Side-chain substitutions in a minibinder against a HEPN domain-containing protein

The target is a HEPN domain-containing protein from Cyclobacteriaceae.

Target sequence: MENLKNPILDKADNFFYAAKDELCRPEEDVVAYSVCRNAYYAVVNYLGSFLGEHGVEFQEKDQVDDLLKQCRAIDGKFNTLNLSPMYRRADTEDPWMNIDMANDFIIMAENTRKVVSGN

Starting binder sequence: SEEEEEEEKFDIIEEEYPDSAEKVRKLLDEGKLRKAKQKAEKILFDAEIEEPDGQAKSNYYKALLDFVLDRLKQ

Here is the predicted structure of the unmutated complex.
């Protein structure tokens, strides 16, 4: 698909900036689901790019908590990430997807990007 | 009519996935359009993440969200 030197990282960046672009639309037009979906897949591909650099393959269908566990097993810098809102779906509460959640997901994706890049 | 076609489409979704569609329908019946949107968005997201290979399920929830978004524009 992509010809770039790090196509997984480029894919992650595409998802990340697509999430930010959606959130920048007029408030009444923003679909929080679209923001959260893009941010989620940005995180998957950021973690996946790190795993790939260490010879570990991943699938985009892999769950974020499993990917994060694998990253933490390789490098303790990932212990600082809190991505639990992206994978705690067994909760019996009746949650809503709104702009606040969309902002939180973008922050989680940005933090993941910073950890992967060494910042 | 477009309204009849949209209601038939929603009824098909409700028959396939009654628990989730019922929650959204209830909010729509109460006139809580923005809450219906937020609930439909969460249902769709969770379905995609929990069952990434379950495209039929995610396609139905995408239609549910589109239905709610169309109602918001009326």
């Amino acid at each position: 698909m992509e010809n770039l030197k790090n196509p997984i990282l480029d894919k992650a960046d595409n998802f990340f900036y697509a999430a930010k672009d959606e959130l920048c639309r007029p408030e009444e037009d923003v679909v929080a689901y679209s923001v959260c979906r893009n941010a989620y897949y940005a995180v998957v591909n950021y973690l996946g790019s790190f795993l790939g650099e260490h010879g570990v393959e991943f699938q985009e269908k892999d769950q974020v908590d499993d990917l994060l566990k694998q990253c933490r097993a390789i490098d303790g810098k990932f212990n600082t990430l809190n991505l639990s809102p992206m994978y705690r779906r067994a909760d019996t509460e009746d949650p809503w997807m709104n702009i606040d959640m969309a902002n939180d997901f973008i922050i989680m994706a940005e933090n993941t990007r910073k950890v992967v890049s060494g910042n | 009519s477009e309204e009849e076609e949209e209601e038939e489409k929603f009824d098909i979704i409700e028959e396939e996935y009654p628990d989730s569609a019922e929650k959204v329908r209830k909010l729509l019946d109460e006139g809580k359009l923005r809450k219906a949107k937020q609930k439909a968005e969460k249902i769709l997201f969770d379905a995609e993440i929990e069952e990434p290979d379950g495209q039929a399920k995610s396609n139905y929830y995408k239609a549910l969200l589109d239905f709610v978004l169309d109602r918001l524009k009326q």

All structures and outcomes described here are computed predictions, and none is a measurement of binding.

(1) If L27S+P52E is made in the binder, predicted binding to the target falls sharply. In the starting design, L27 in the second helix rests against target W96, and P52, in a loop, lies against target K61. Serine offers less nonpolar surface than leucine, and glutamate removes proline's restraint on the backbone. Either could matter, but the mutant has no reliable pose from which to judge.

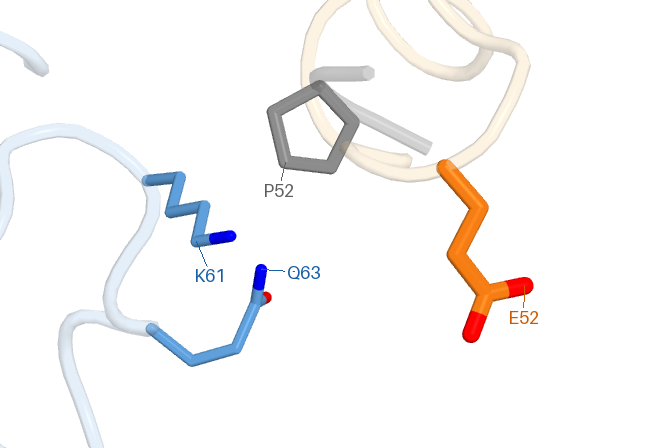
P52E near target K61 and Q63, overlaid on the earlier pose, with the old side chain gray, the new one orange and target residues blue. Here and below, any dashes link polar atoms that lie close in one sampled model; a bond that most other predictions lack is treated as absent in the text.

(2) The effect of K23R+K39Y+D53N on affinity is predicted to be negligible. In the third helix, Y39 gives up lysine's salt bridge to target D94 and hydrogen bond to the P95 backbone, lying instead against P95 and W96. Binder N53 loses the salt bridge to target K61, while position 23 only grazes the target with either side chain. These salt bridges appear dispensable, although the tyrosine's packing may offset their loss. The starting design is retained.

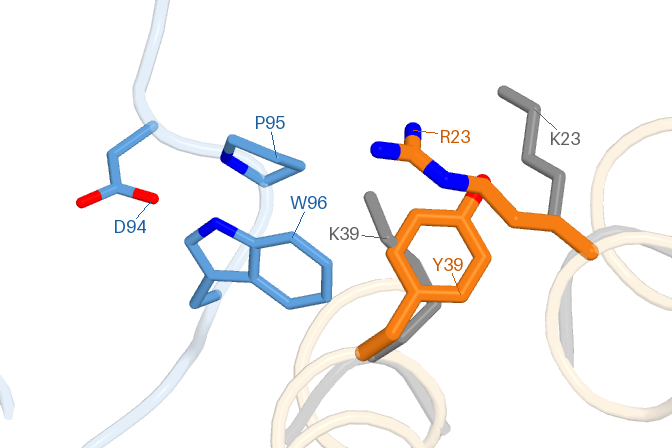
K39Y and K23R with target D94, P95 and W96.

(3) The next mutant, L44W+F45L, is predicted to impair binding severely. Both positions lie in the third helix, where L44 contacts target Y33 and F45 sits among target Y33, C36, R37, Y40, M97 and F105. No dependable pose emerges. Leucine may underfill the space occupied by the phenyl ring, or tryptophan may crowd its neighbours.

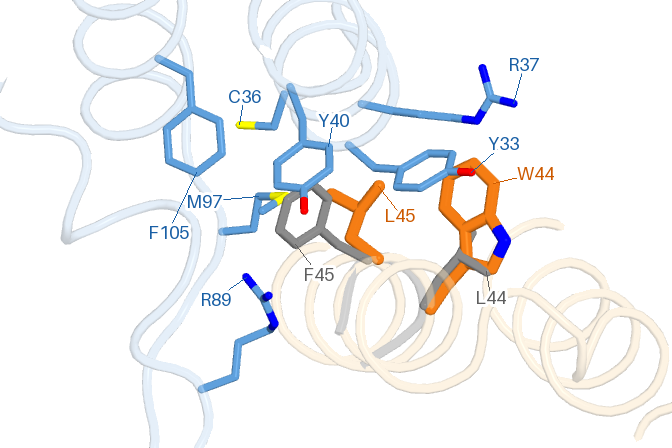
F45L and L44W overlaid on the earlier pose, with target Y33, C36, R37, Y40, M97 and F105.

(4) Carrying F45M+E48I, the binder is expected to bind far less well than the best design so far. Besides replacing the same ring, this mutant removes a glutamate that packs against and hydrogen-bonds to target Y33 and forms a salt bridge with target R37. Isoleucine can make neither polar interaction. That loss plausibly contributes, though the model cannot place the mutant with confidence.

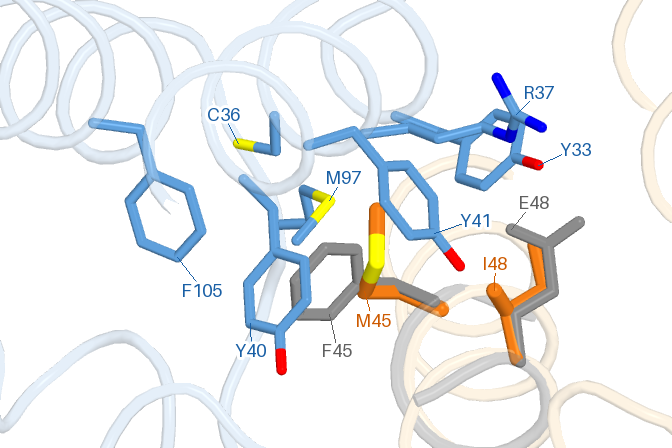
F45M and E48I overlaid on the earlier pose, with target Y33, R37, Y40, Y41 and F105.

(5) In the K35L+E50Q mutant, the binder's modelled hold on the target is stronger. Both substitutions are in the third helix. L35 packs against target W96 as lysine did, and Q50 settles against target R89, which glutamate only brushed; binder P52 meanwhile leaves target K61. Leucine may suit the indole ring better, or the closer contact at position 50 may help, but the effects cannot be separated. Both substitutions are carried forward in the new best design so far.

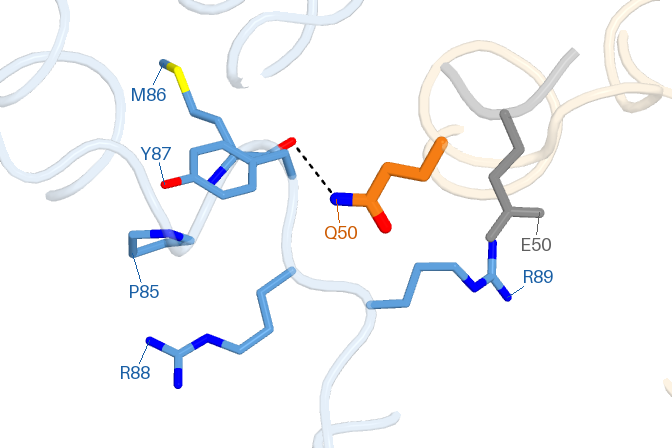
E50Q beside the target segment from P85 to R89.

(6) If E41S+Q50N is introduced, predicted binding stays about level. Binder E41 packs against target V31, A32, Y33 and M97 and hydrogen-bonds to the backbone of A32 and Y33; serine keeps only the packing with Y33 and M97. The shorter N50 leaves target R89 and skims Q63, M86 and R88. Elsewhere, binder K37 gains a hydrogen bond to the target E28 backbone, E48 packs against target R37, and F45 slips off target Y33. The gains may balance the losses, and neither substitution is kept.

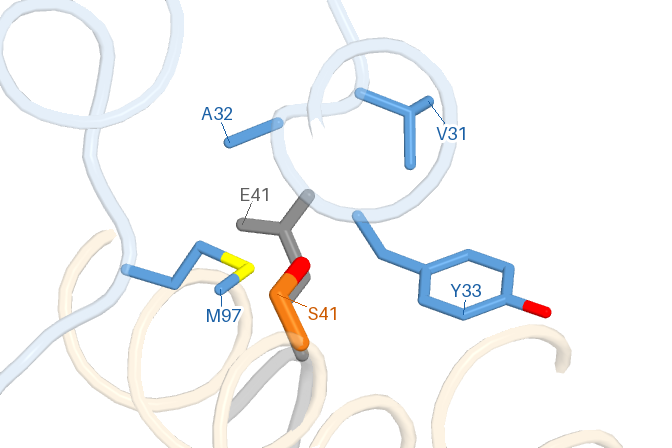
E41S with target V31, A32, Y33 and M97.

(7) The predicted effect of Q38F+E41M on affinity is strongly detrimental. Binder Q38, in the third helix, lies along target W96, M97 and N98, with a main-chain hydrogen bond to M97. The mutant's placement is uncertain. Since serine is tolerated at position 41, loss of the glutamate's hydrogen bonds seems an insufficient explanation, and poor accommodation of phenylalanine or methionine is more plausible.

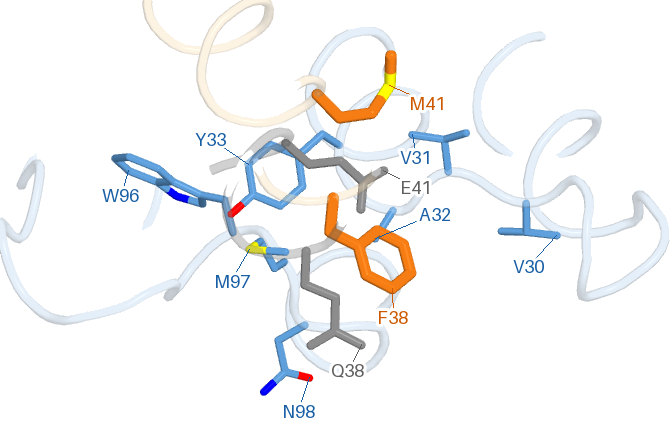
E41M and Q38F with target V31, A32, Y33, W96, M97 and N98.

(8) With L28I+Q38D+K42F, the prediction is a large loss of binding. Position 28, in the second helix, makes no lasting target contact before or after. D38 keeps the main-chain bond to target M97 but loses glutamine's packing, while F42 touches target P95, W96 and M97 just as lysine did. Binder R34 gains a hydrogen bond to the target E28 backbone, and binder K39 and D46 form salt bridges with target D94 and R89, respectively. These additions evidently do not compensate.

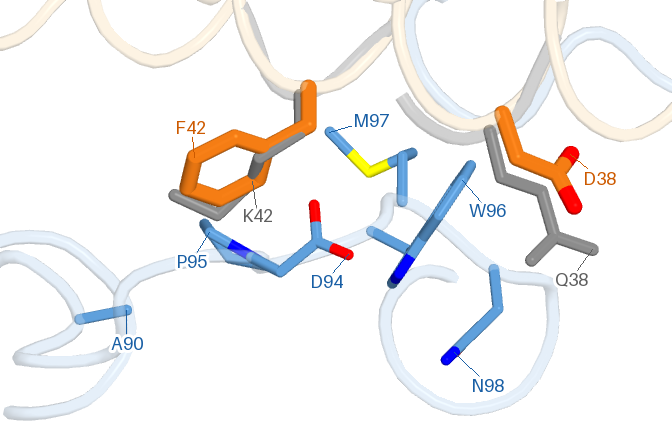
K42F and Q38D with target D94, P95, W96, M97 and N98.

(9) Carrying L35V+F45M, the binder is predicted to be much weaker than the best design so far. V35 still touches target W96. M45 retains most of phenylalanine's neighbours but no longer reaches target F105. Binder Q38 also loses its main-chain bond to target M97, although E48 gains packing against target R37. A flexible methionine may fill this site less well than a flat ring, but valine could share responsibility.

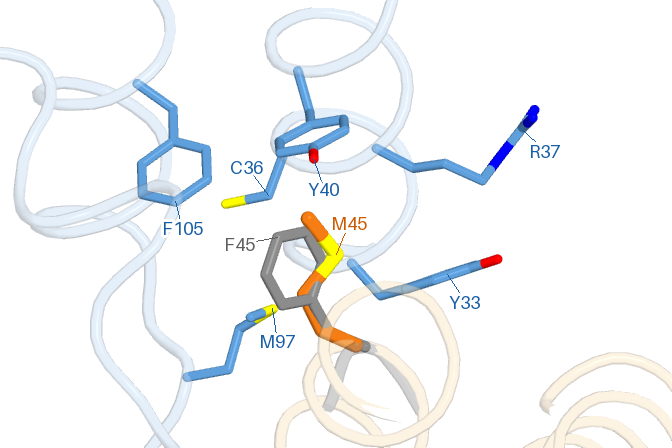
F45M among target Y33, C36, R37, Y40, M97 and F105.

(10) In the R34Q+Q38D+K42F mutant, the computed hold on the target is far weaker. Position 34, in the third helix, has no persistent target contact with either residue. This time D38 preserves all of glutamine's contacts, and F42 exchanges target W96 for R89 and A90 while staying on P95 and M97. Binder K23 and K39 pair with target D94, but binder K37 loses its hydrogen bond to the target V30 backbone. The contacts do not readily explain so large a decline.

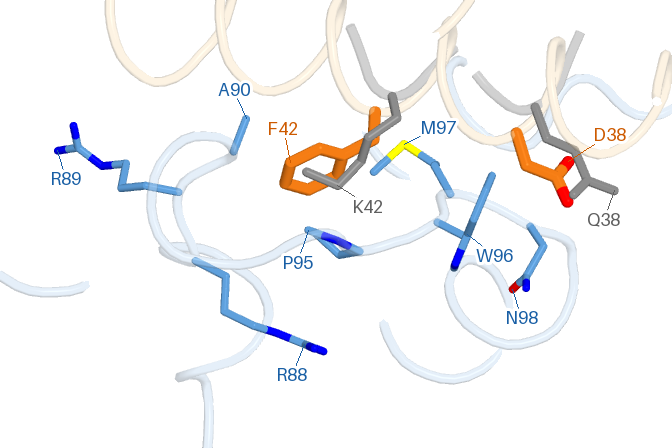
K42F and Q38D with target R89, A90, P95, W96, M97 and N98.

(11) If K42M+E48I+E51D is made, predicted binding drops steeply. M42 keeps lysine's packing against target P95, W96 and M97, and loop position 51 stays clear of the target. I48, however, loses the hydrogen bond to target Y33 and the salt bridge to R37, and only grazes Y33 and Y41. Renewed contacts from binder P52 and D53 to target K61 bring no rescue. The missing carboxylate at position 48 is the most visible cause, though the charge lost at 42 may also count.

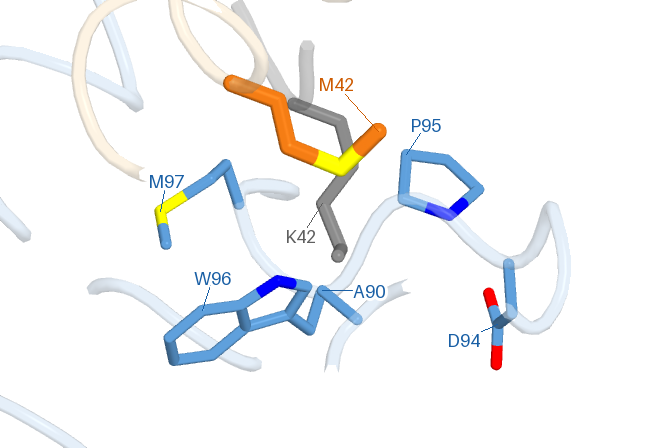
K42M with target A90, D94, P95, W96 and M97.

(12) The expected effect of Q38E+L44K+E48Y on affinity is highly unfavourable, and no trustworthy pose is obtained. The mutant puts an acid where glutamine lies along target W96 to N98, and a cation where leucine covers target Y33. It also removes the binder's charged partner for target R37. Any of these could disturb the interface.

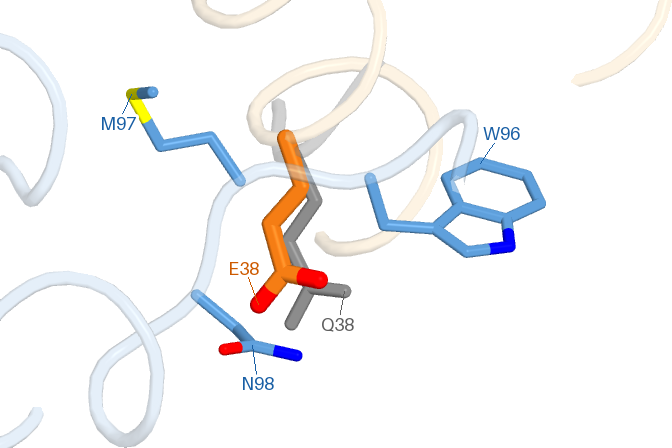
Q38E overlaid on the earlier pose, with target W96, M97 and N98.

(13) For F45I+I49L+L65Q, the model predicts greatly impaired binding. Isoleucine replaces the ring at position 45 with a smaller, branched group, and leucine reshapes the third-helix side chain that rests on target Y40 and Y41. L65, in the fourth helix, only brushes target V31 and Y33, so glutamine there might act through the binder's own packing. The new contacts are unresolved, but the result agrees with the other replacements of F45.

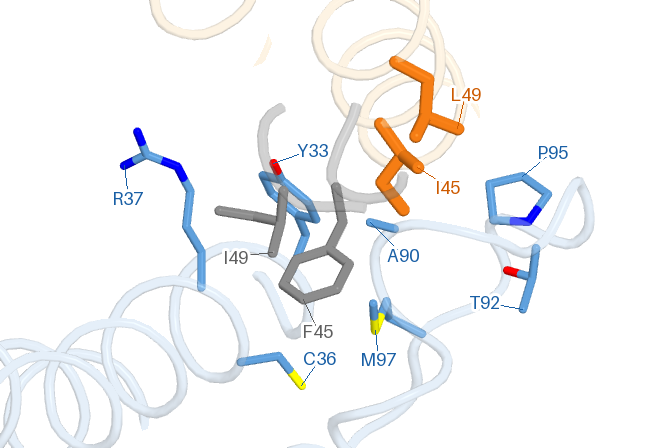
F45I and I49L with target Y33, C36, R37, P95 and M97.

(14) Carrying E41H+L44E+E51Q, the binder is modelled as much poorer than the best design so far, with no well-defined pose. Histidine introduces a ring where glutamate approaches the backbone of target A32 and Y33, and E44 puts a charge in place of leucine's nonpolar contact with Y33. Because binder E51 has no stable target contact, the substitutions around Y33 are the likelier causes.

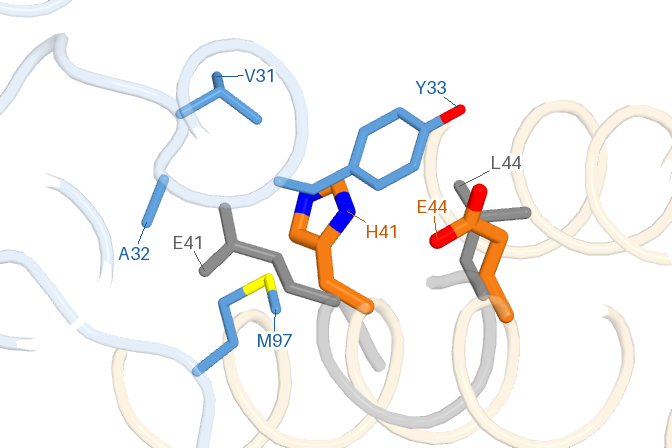
E41H and L44E overlaid on the earlier pose, with target V31, A32, Y33 and M97.

(15) In the F45W+L65Y+L69W mutant, the predicted hold on the target is greatly weakened. Every substitution adds bulk, both at the closely surrounded position 45 and in the fourth helix, where L65 and L69 lightly touch target V31 and L65 also Y33. Crowding at the interface or within the binder is a reasonable inference, although the pose is too uncertain to show it. Keeping position 45 aromatic is not enough in this combination.

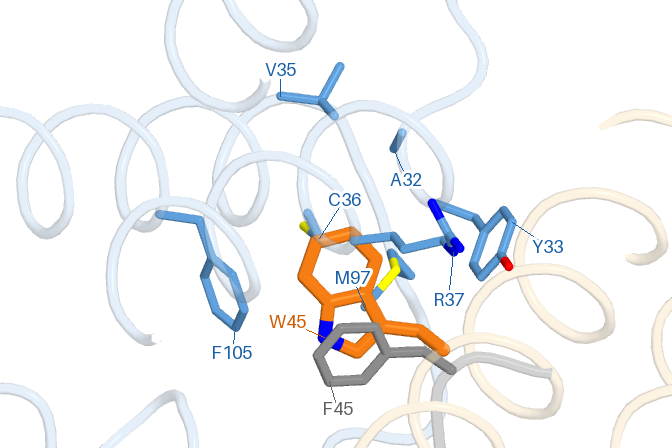
F45W overlaid on the earlier pose, with target Y33, C36, R37, M97 and F105.

(16) If E22N+Q50Y+F67E is introduced, predicted binding rises. Positions 22 and 67, in the second and fourth helices, make no sustained target contact before or after. Whereas Q50 rests on target R89, Y50 packs against target Y87 and R88, hydrogen-bonds to the M86 backbone, and makes a backbone hydrogen bond with R88. Tyrosine's broad ring and polar tip seem well matched to this loop and probably explain the gain, though it is not tested alone. All three substitutions are carried into the new best design so far.

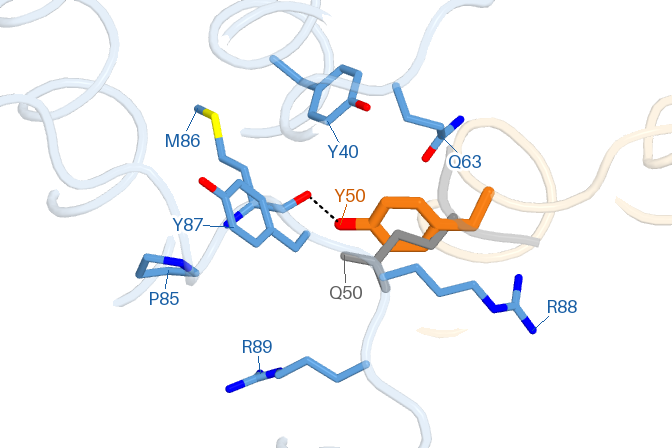
Q50Y with target M86, Y87, R88 and R89.

(17) The computed effect of E48Y+K62V on affinity is a large loss. Binder E48 now packs against both target Y33 and R37, hydrogen-bonding to the first and pairing in charge with the second, whereas K62 in the fourth helix scarcely reaches Y33. The mutant cannot be positioned reliably. As with isoleucine, removal of the carboxylate at position 48 is a likely cause, though valine may also unsettle its helix.

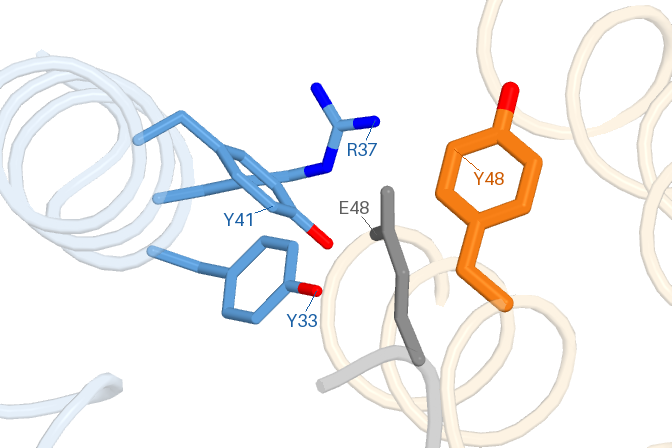
E48Y with target Y33, R37 and Y41.

(18) The pair Q38D+K42F is predicted to impair binding heavily. D38 keeps its contact with target W96 and the main-chain bond to M97, but stops packing against M97 and N98. F42 adds target W96 to lysine's contacts with P95 and M97. Binder K39 gains a salt bridge to target D94, while E41 loses its hydrogen bond to the target Y33 backbone. The pair thus suffices for a decline without L28I or R34Q. Making the binder more negative near the target's D94 loop could contribute, but neither substitution is isolated.

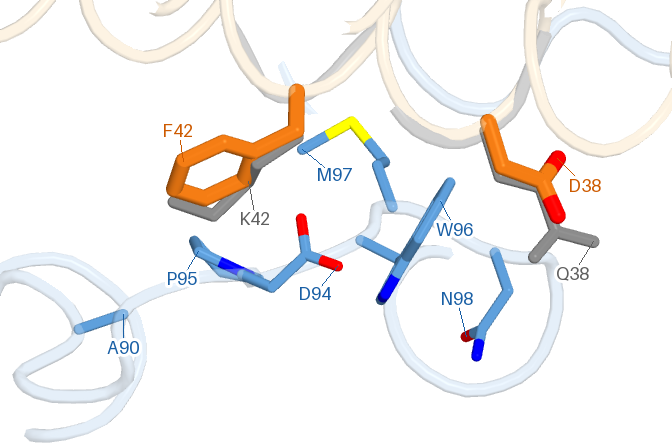
K42F and Q38D with target D94, P95, W96, M97 and N98.

(19) Carrying L44W+D46H+I49M, the binder is expected to fall far below the best design so far in binding. Tryptophan again enlarges the side chain against target Y33. Methionine replaces an isoleucine that packs on target Y40 and Y41 and makes a backbone hydrogen bond with Q63, while binder D46 has no regular target contact to lose. Altered fit against the tyrosines is plausible, but no convincing pose is available to confirm it.

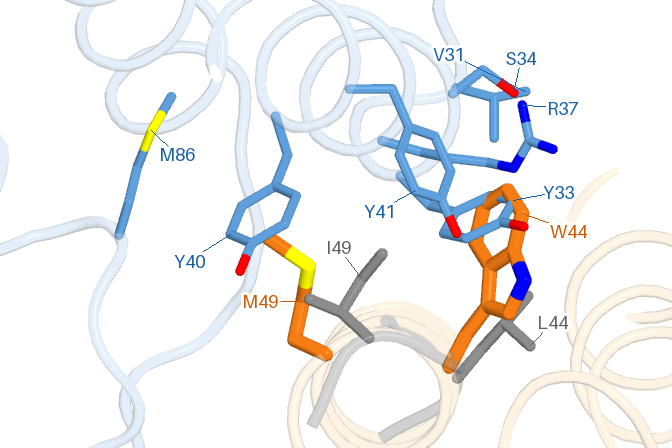
I49M and L44W overlaid on the earlier pose, with target Y33, R37, Y40 and Y41.

The best design overall is mutant 16, which differs from the start by E22N+K35L+E50Y+F67E. It is predicted to bind far better than the starting design, and its interface is modelled with confidence.

Final binder sequence: SEEEEEEEKFDIIEEEYPDSANKVRKLLDEGKLRLAKQKAEKILFDAEIYEPDGQAKSNYYKALLDEVLDRLKQ

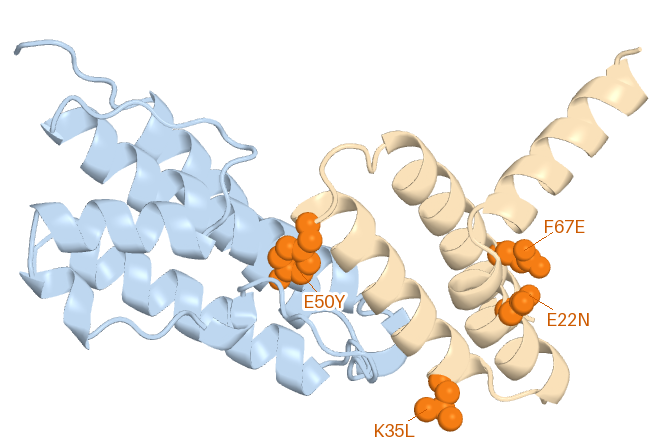
The final complex, with the target pale blue, the binder pale orange and side chains that differ from the start shown as orange spheres.

The predictions favor an interface carried by the binder's third helix, although the evidence for each position comes from combined substitutions. At its centre they favor phenylalanine at position 45, among target Y33, C36, R37, Y40, M97 and F105, and glutamate at 48, serving target Y33 and R37. Medium-sized aliphatic residues flank these, with L44 on target Y33 and I49 on target Y40 and Y41. Tyrosine at 50 extends the interface to the target's M86 to R88 loop.

Along target P95 to N98, the predictions favor a neutral glutamine at 38 and lysine at 42, with binder L27 against target W96. Leucine at 35 accompanies an improvement, though its contact with W96 is not evident in the final model. Position 41 accepts glutamate or a small serine, and the salt bridges to target D94 and K61 appear optional.

The changes to avoid, on these predictions, are replacing F45, removing the acid at 48, placing bulk or charge at 44, introducing methionine or histidine at 41, and pairing aspartate at 38 with phenylalanine at 42. New peripheral salt bridges do not make up for disturbing these central positions.